# Shaping a nanobody against a bacterial four-helix bundle

The target was a four-helix bundle protein from bacteria, and the sequence used here may be just one domain of it.

Target sequence: MSRRGFKDLIAWQKAKDLAVKIYRITGNGALSKDFGMRDQLCRSAVSIASNLAEGDERDTDKDAVRFFFIAKGSLAELRTQLLICCEVRLLNQSDYEHFEADCATLAKIIGSLIKFRQKAGRDGRRESSRDREQA

The binding site was mostly helical, bringing together a stretch near the target's N-terminus and a helix near its C-terminus. The binder was a 120-residue nanobody, a single antibody domain with three binding loops, CDR1 to CDR3.

Starting nanobody: EVQLVESGGGLVQPGRSLTLSCAASGFTIDGYIMGWYRQAPGKQRELVAAILRSFTYYIDSVRGRFTISRDNAKNSIYLQMNSLRPEDTALYYCARADGYYVIESSFLYWGQGTQVTVSS

This is the structural model for those sequences.
């Protein structure tokens, strides 16, 4: 039997990498001294990966999708915070553009994942939990 | 019919480079996780690199040396392999996943493989 875990989910892998990058950028420069914004950025970034992992651990596709939507919401929060940081010069334009490109791609992949899991949930019971254990 | 055809393998000396190609037919590669796997004699097949849109993934032993890329116009993916080592010797497979997991069981379509041999 094949076994998968949330660490195999490509959206989770990218969300985790993004959170690490956010910790690095907020540990340096102007952001390291703005404790309020630094805290918000780090919380939003970690929440994306955490909710993807939690959704993947859920037993049904409907429960998984609920957590994936929470992850998508946290991603929107992060994108908003990054733009604000750029406009108040806590983050330079080049760094903002790199983060925004990563966030935009991640948003597309989470959206596609949600649609994929919604189809699996609507197609019936024989395609839910059992498909996760197939070899 | 989905088909994946690898090419570009060969015999090279350590430290040299090769570019592998995988031509896909029967589907468009955009939107799918595409990957390169390799299998050395007597070893299990292992993921080398994967790509979905602009996201790339590499195993640690090839990071910085190998680059996966795609060309949607040619419906192909590539693996640029630089600084080749004897331990990179393997049969290299192109594969397509159905889903969003980078794990071998998610890859349902496979090519026949192209041999890469790195030796003096």
């Amino acid at each position: 039997m094949s076994r998968r875990g949330f660490k195999d989910l490509i959206a989770w892998q990218k969300a985790k990498d993004l959170a690490v990058k956010i910790y690095r950028i907020t540990g340096n420069g102007a952001l390291s001294k703005d404790f309020g914004m630094r805290d918000q950025l780090c919380r939003s970034a970690v929440s994306i990966a955490s909710n993807l992992a939690e959704g993947d651990e859920r037993d049904t596709d409907k429960d998984a999708v609920r957590f994936f939507f929470i992850a998508k919401g946290s991603l929107a929060e992060l994108r908003t915070q990054l733009l604000i940081c750029c406009e108040v010069r806590l983050l330079n334009q080049s760094d903002y553009e790199h983060f925004e490109a990563d966030c935009a791609t991640l948003a597309k992949i989470i959206g596609s994942l949600i649609k994929f899991r919604q189809k699996a949930g609507r197609d019936g019971r024989r395609e839910s939990s059992r498909d996760r254990e197939q070899a | 019919e989905v088909q994946l055809v690898e090419s570009g393998g060969g015999l090279v000396q350590p430290g040299r480079s090769l570019t592998l190609s995988c031509a896909a037919s029967g589907f468009t590669i955009d939107g799918y996780i595409m990957g390169w796997y390799r299998q050395a004699p007597g070893k299990q097949r292992e993921l080398v690199a994967a790509i979905l849109r602009s996201f790339t993934y590499y195993i640690d032993s090839v990071r910085g040396r190998f680059t996966i890329s795609r060309d949607n116009a040619k419906n192909s993916i590539y693996l640029q392999m630089n600084s080749l080592r004897p331990e990179d010797t393997a049969l290299y497979y192109c594969a397509r996943a159905d889903g969003y997991y980078v794990i071998e069981s998610s890859f349902l379509y496979w090519g026949q493989g192209t041999q890469v041999t790195v030796s003096s």

On the target, the site combined hydrophobic residues such as Ile10, Ile109, Leu113 and Phe116 with polar ones such as Arg4, Asp8, Gln13 and Lys108. Numbering runs sequentially along each chain and follows no antibody scheme. Each variant was compared with the parent sequence, meaning the best design up to that point. All structures and effects on binding were computed, not measured, and may be mistaken.

1. Ile33Pro changed a CDR1 residue that rested against the target's Ile10. The swap was predicted to weaken binding greatly. No reliable binding position emerged for the nanobody. Proline lacks both isoleucine's reach and a backbone NH, so it may have lost the contact and strained the local fold.

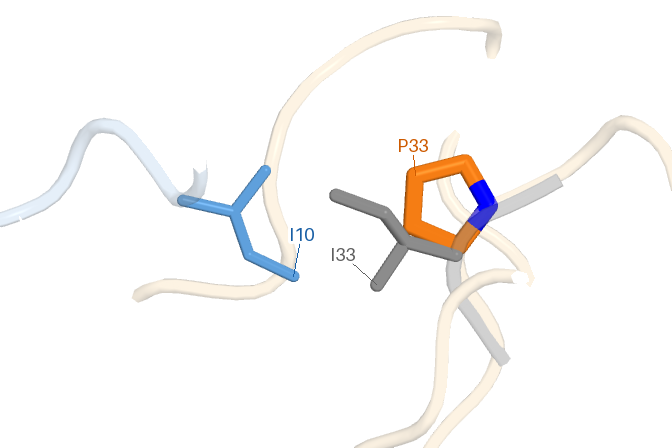
Ile33Pro beside target Ile10, with the old side chain in gray, the new one in orange and the target in blue. Throughout, dashed lines are the polar contacts of just the one model drawn; the text counts only contacts that most of the models share.

2. Phe55Tyr and Ile103Thr came together. Phe55, in CDR2, lay against the target's Lys14, Thr105, Leu106 and Ile109, while Ile103, in CDR3, met its Arg4 and Asp8. The pair was predicted to be strongly deleterious. The nanobody sat differently, with Tyr55 touching target Phe116 and hydrogen-bonding to Arg117 and Arg122, and Thr103 making no lasting contact. Both swaps added polarity where side chains had packed, but their effects could not be separated.

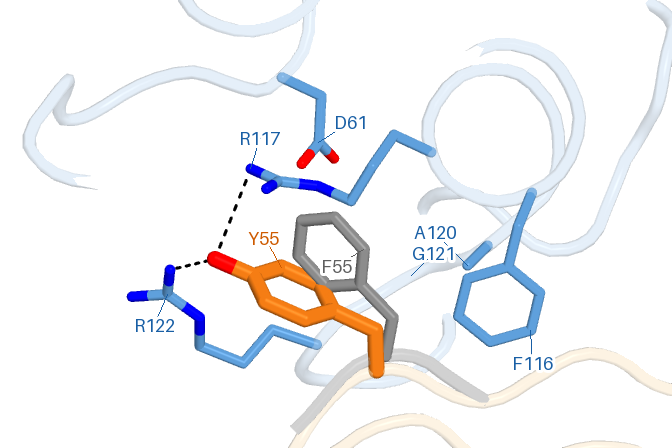
Phe55Tyr in superimposed models, with target residues including Phe116, Arg117 and Arg122.

3. Phe55Leu, on its own, replaced the same ring beside target Lys14, Thr105, Leu106 and Ile109. This was predicted to impair binding severely. The nanobody again moved, bringing Leu55 against target Phe116 and Arg117. Hydrophobicity alone was apparently not enough, and the original spot may suit a flat, nonpolar ring.

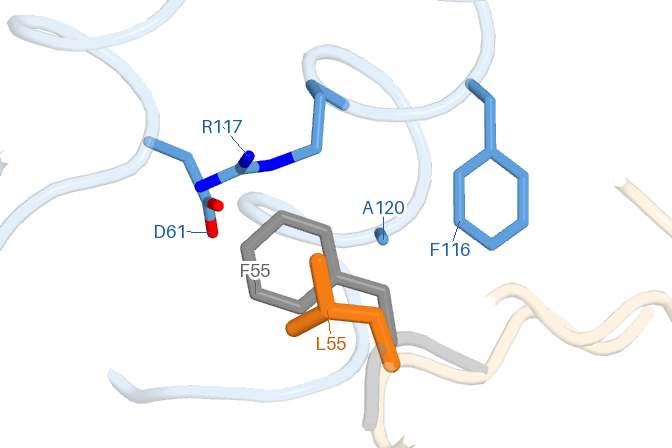
Phe55Leu in superimposed models, with target Asp61, Phe116, Arg117 and Ala120.

4. Arg53Lys altered a CDR2 residue that only grazed the target's Thr105 and Ile109. The change was predicted to be roughly neutral and was not kept. Lys53 leaned on target Lys108, and the binder's Phe55 shifted from target Thr105 and Leu106 to Ile10 and Gln13. Exchanging one long, positive side chain for another probably left the chemistry much the same.

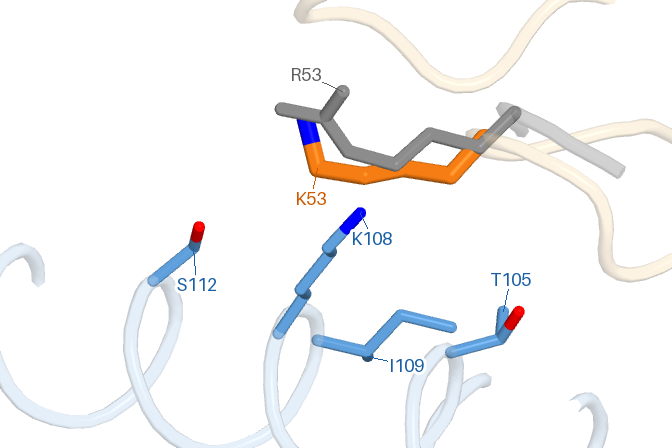
Arg53Lys with target Thr105, Lys108, Ile109 and Ser112.

5. Ile33Ala shortened the CDR1 side chain that touched target Ile10. Binding was predicted to weaken sharply, and the complex had no dependable arrangement. Since alanine is much easier on a backbone than proline, the two results together suggested that isoleucine's hydrophobic bulk mattered here.

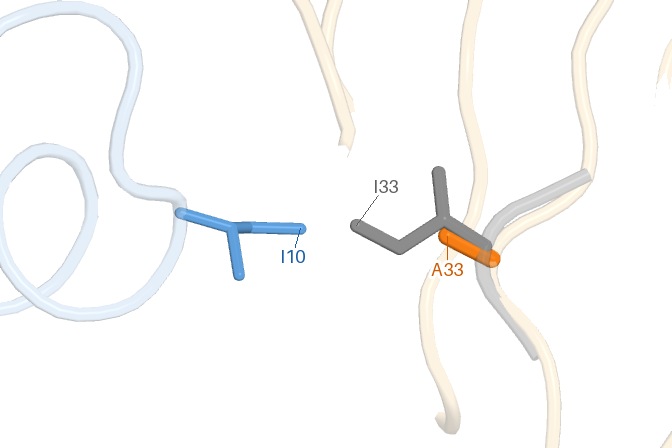
Ile33Ala in superimposed models, beside target Ile10.

6. Leu52Met was paired with Gly99Thr. Leu52, in CDR2, bridged the target's Ile10 and Ile109, and Gly99, in CDR3, brushed its Phe116. Together they were predicted to be highly deleterious. The nanobody could not be placed with confidence. Methionine may have fitted the two isoleucines poorly, or threonine may have restricted the shape of CDR3, but neither was tested alone.

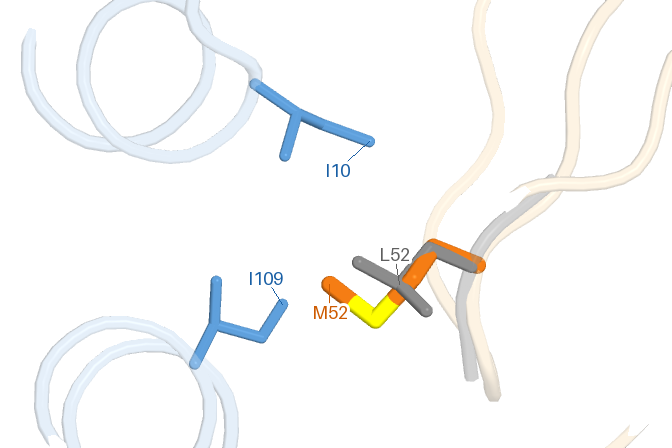
Leu52Met in superimposed models, with target Ile10 and Ile109.

7. Tyr101Trp enlarged a CDR3 residue that nestled among target Arg4, Asp8, Leu9 and Asp56 and hydrogen-bonded to Asp56 and Arg117. It was predicted to impair binding. In a changed binding position, Trp101 lay against target Ser112, Lys115, Phe116 and Lys119. The larger ring, lacking a hydroxyl, probably could not reproduce tyrosine's fit in that polar niche.

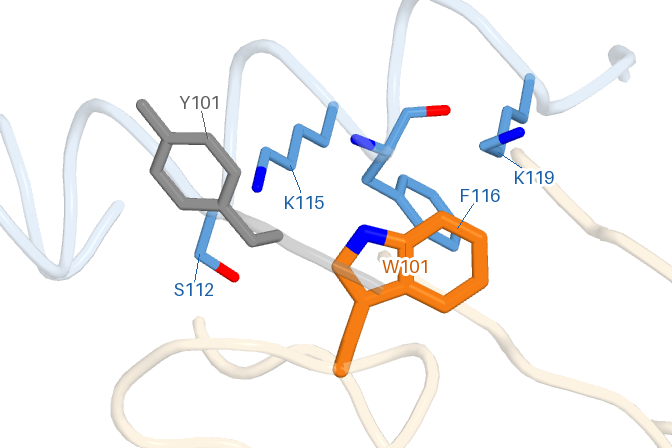
Tyr101Trp in superimposed models, with target Ser112, Lys115, Phe116 and Lys119.

8. Tyr100Leu changed the neighboring CDR3 residue, which covered target Ser112, Leu113 and Phe116 and shared a backbone hydrogen bond with Ile10. The swap was predicted to weaken binding by a wide margin. No convincing complex formed in the model. Leucine could in principle make the same backbone bond, so the loss of the broad aromatic side chain was the likelier cause.

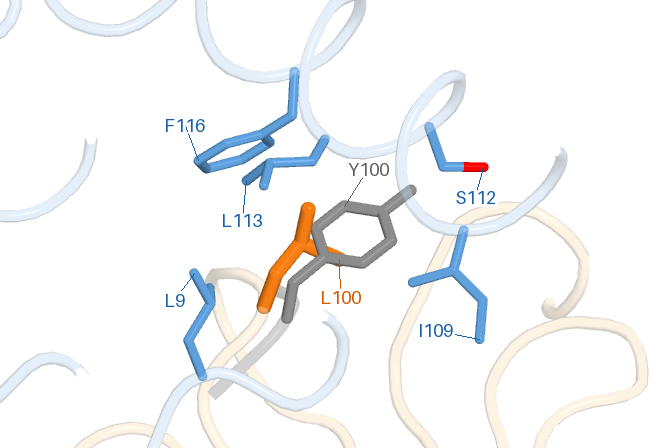
Tyr100Leu with target Leu9, Ile109, Ser112, Leu113 and Phe116.

9. Val102Leu lengthened a CDR3 residue that touched target Ile10 and hydrogen-bonded, backbone to backbone, with Asp8. It was predicted to improve binding, and this variant became the parent sequence. Leu102 kept both contacts, and the backbone of the binder's Thr56 gained a hydrogen bond to target Lys14. The extra carbon may have filled the space beside Ile10 more snugly.

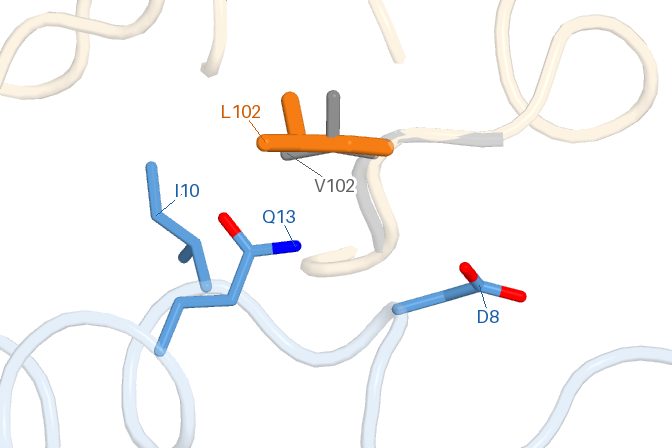
Val102Leu with target Asp8, Ile10 and Gln13.

10. Leu52Gly and Tyr101Glu were combined. Leu52 had spanned target Ile10 and Ile109, while Tyr101 had touched target Arg4, Asp8 and Leu9 and hydrogen-bonded to Asp56. The combination was predicted to be very deleterious, leaving no trustworthy binding position. Glycine removed a hydrophobic side chain, and glutamate put a negative charge where two target aspartates could repel it. Either might have been enough.

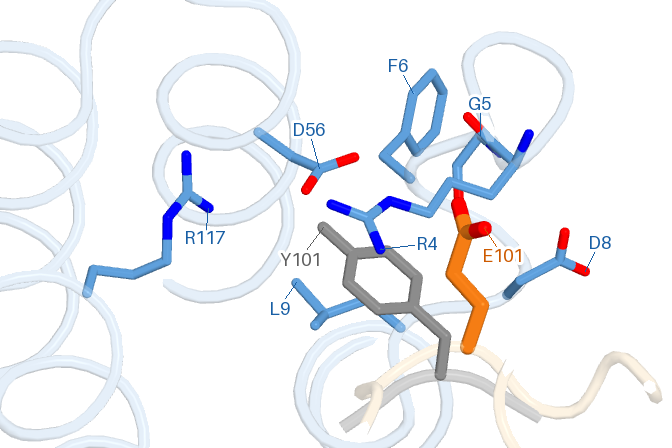
Tyr101Glu in superimposed models, with target residues including Arg4, Asp8, Leu9, Asp56 and Arg117.

11. Arg53Phe put a ring in place of the CDR2 arginine, which now skimmed target Thr105, Lys108, Ile109 and Ser112. This swap was predicted to strengthen binding and was carried forward. Phe53 settled against target Lys108 and Ile109, and the binder's Tyr100 added packing against Ile10. Phe55 shifted as it had with Lys53, and Thr56 lost its hydrogen bond. A neutral ring probably suited Ile109 and the hydrocarbon stem of Lys108 better than either positive side chain did.

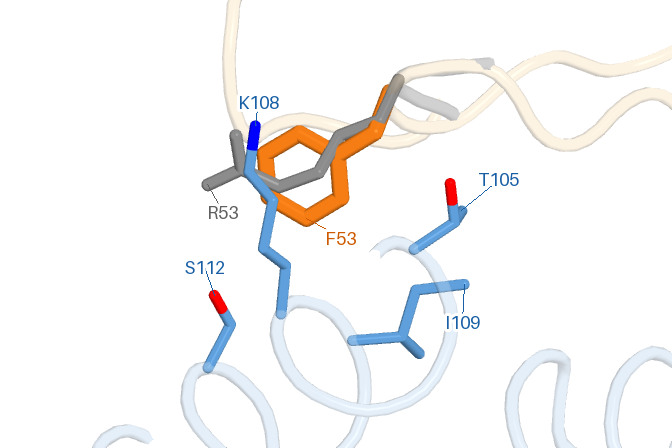
Arg53Phe with target Thr105, Lys108, Ile109 and Ser112.

12. Ser54Glu introduced a charge at a CDR2 position that made only light contact with target Thr105 in the parent sequence. Its effect was predicted to be about neutral, so serine stayed. Glu54 packed against and hydrogen-bonded to Thr105 and formed a salt bridge with target Lys108, while the binder's Leu102 lost touch with Ile10. That loss, or the cost of stripping water from charged groups, may have offset the gains.

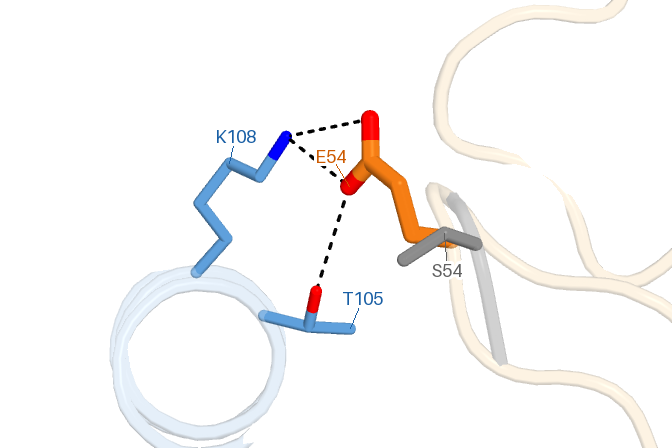
Ser54Glu with target Thr105 and Lys108.

13. Thr56Gly in CDR2 accompanied Asp98Ser in CDR3. Thr56 had no consistent contact with the target, and Asp98 just reached its Phe116. The pair was predicted to be beneficial, and both swaps entered the parent sequence. Gly56 still made no stable contact and Ser98 still only brushed Phe116, so the contacts did not explain the gain. An effect on loop shape was possible, though neither swap could be credited alone.

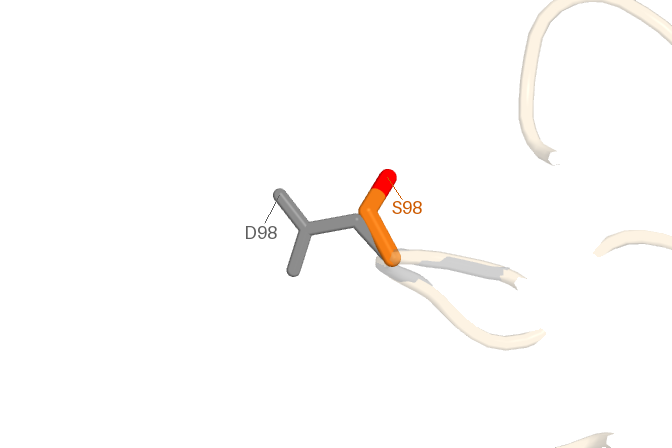
Asp98Ser on the nanobody, with no target residue near enough to be drawn.

14. Tyr57Glu replaced a CDR2 ring that lay against target Gln13. It was predicted to impair binding heavily. Glu57 ended up close to the target's Asp17, so repulsion between the two negative charges probably compounded the loss of packing.

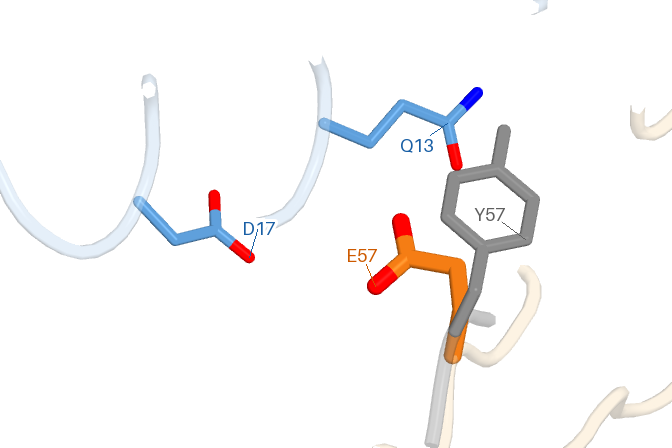
Tyr57Glu with target Gln13 and Asp17.

15. Ile29Asp placed an acid at a CDR1 position with no sustained target contact. Binding was predicted to remain about the same, and the swap was not adopted. Asp29 also stayed clear of the target, which probably explained the tolerance, although the binder's Tyr101 lost its contact with target Arg4.

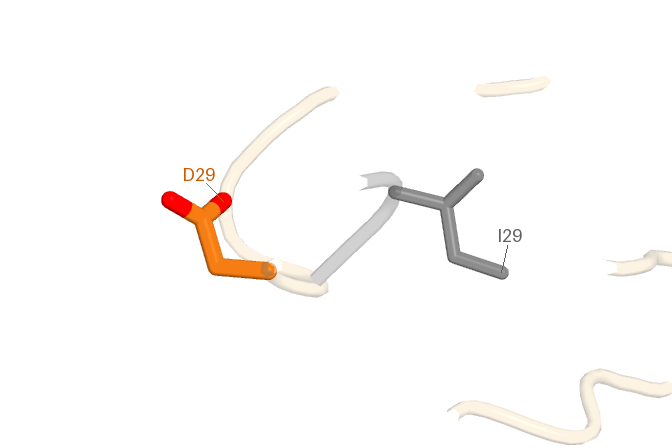
Ile29Asp in superimposed models, with no target residue near enough to be drawn.

The best design overall was variant 13, carrying Arg53Phe, Thr56Gly, Asp98Ser and Val102Leu. It was predicted to bind far better than the starting nanobody, and its interface was modelled with confidence.

Final nanobody: EVQLVESGGGLVQPGRSLTLSCAASGFTIDGYIMGWYRQAPGKQRELVAAILFSFGYYIDSVRGRFTISRDNAKNSIYLQMNSLRPEDTALYYCARASGYYLIESSFLYWGQGTQVTVSS

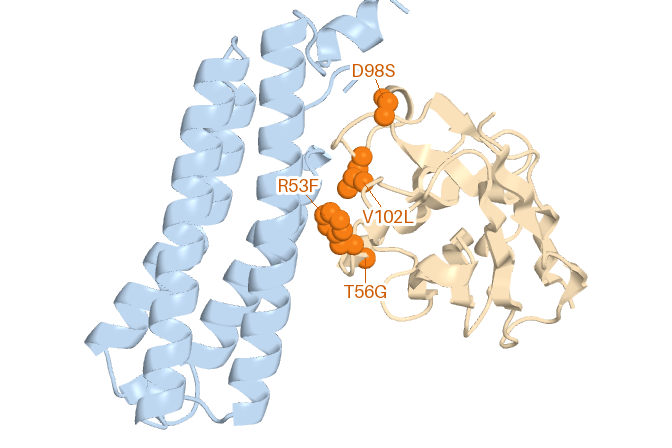
The whole final complex, with the target in pale blue, the nanobody in pale orange and the side chains that differ from the start as orange spheres.

Taken together, the predictions favored a binder that surrounded the target's Ile10 and Ile109 with well-fitted hydrophobic side chains. The binder's Ile33, Leu52, Phe55 and Leu102 gathered around Ile10, while Leu52, Phe53 and Phe55 covered Ile109. Shape appeared to matter too: isoleucine did better than alanine or proline at position 33, phenylalanine better than leucine at 55, and leucine better than valine at 102.

In CDR3, the favored design paired the backbones of Tyr100 and Leu102 with those of target Ile10 and Asp8. Tyrosine was preferred at 100, to cover target Leu113 and Phe116, and at 101, to hydrogen-bond with Asp56. In CDR2, Tyr57 supplied a further ring against target Gln13.

The predictions argued against trimming Ile33, removing the rings at 55 or 100, enlarging Tyr101, or placing an acid near target Asp17. A positive side chain at 53 did less well than phenylalanine, and an added salt bridge to target Lys108 brought no clear predicted gain.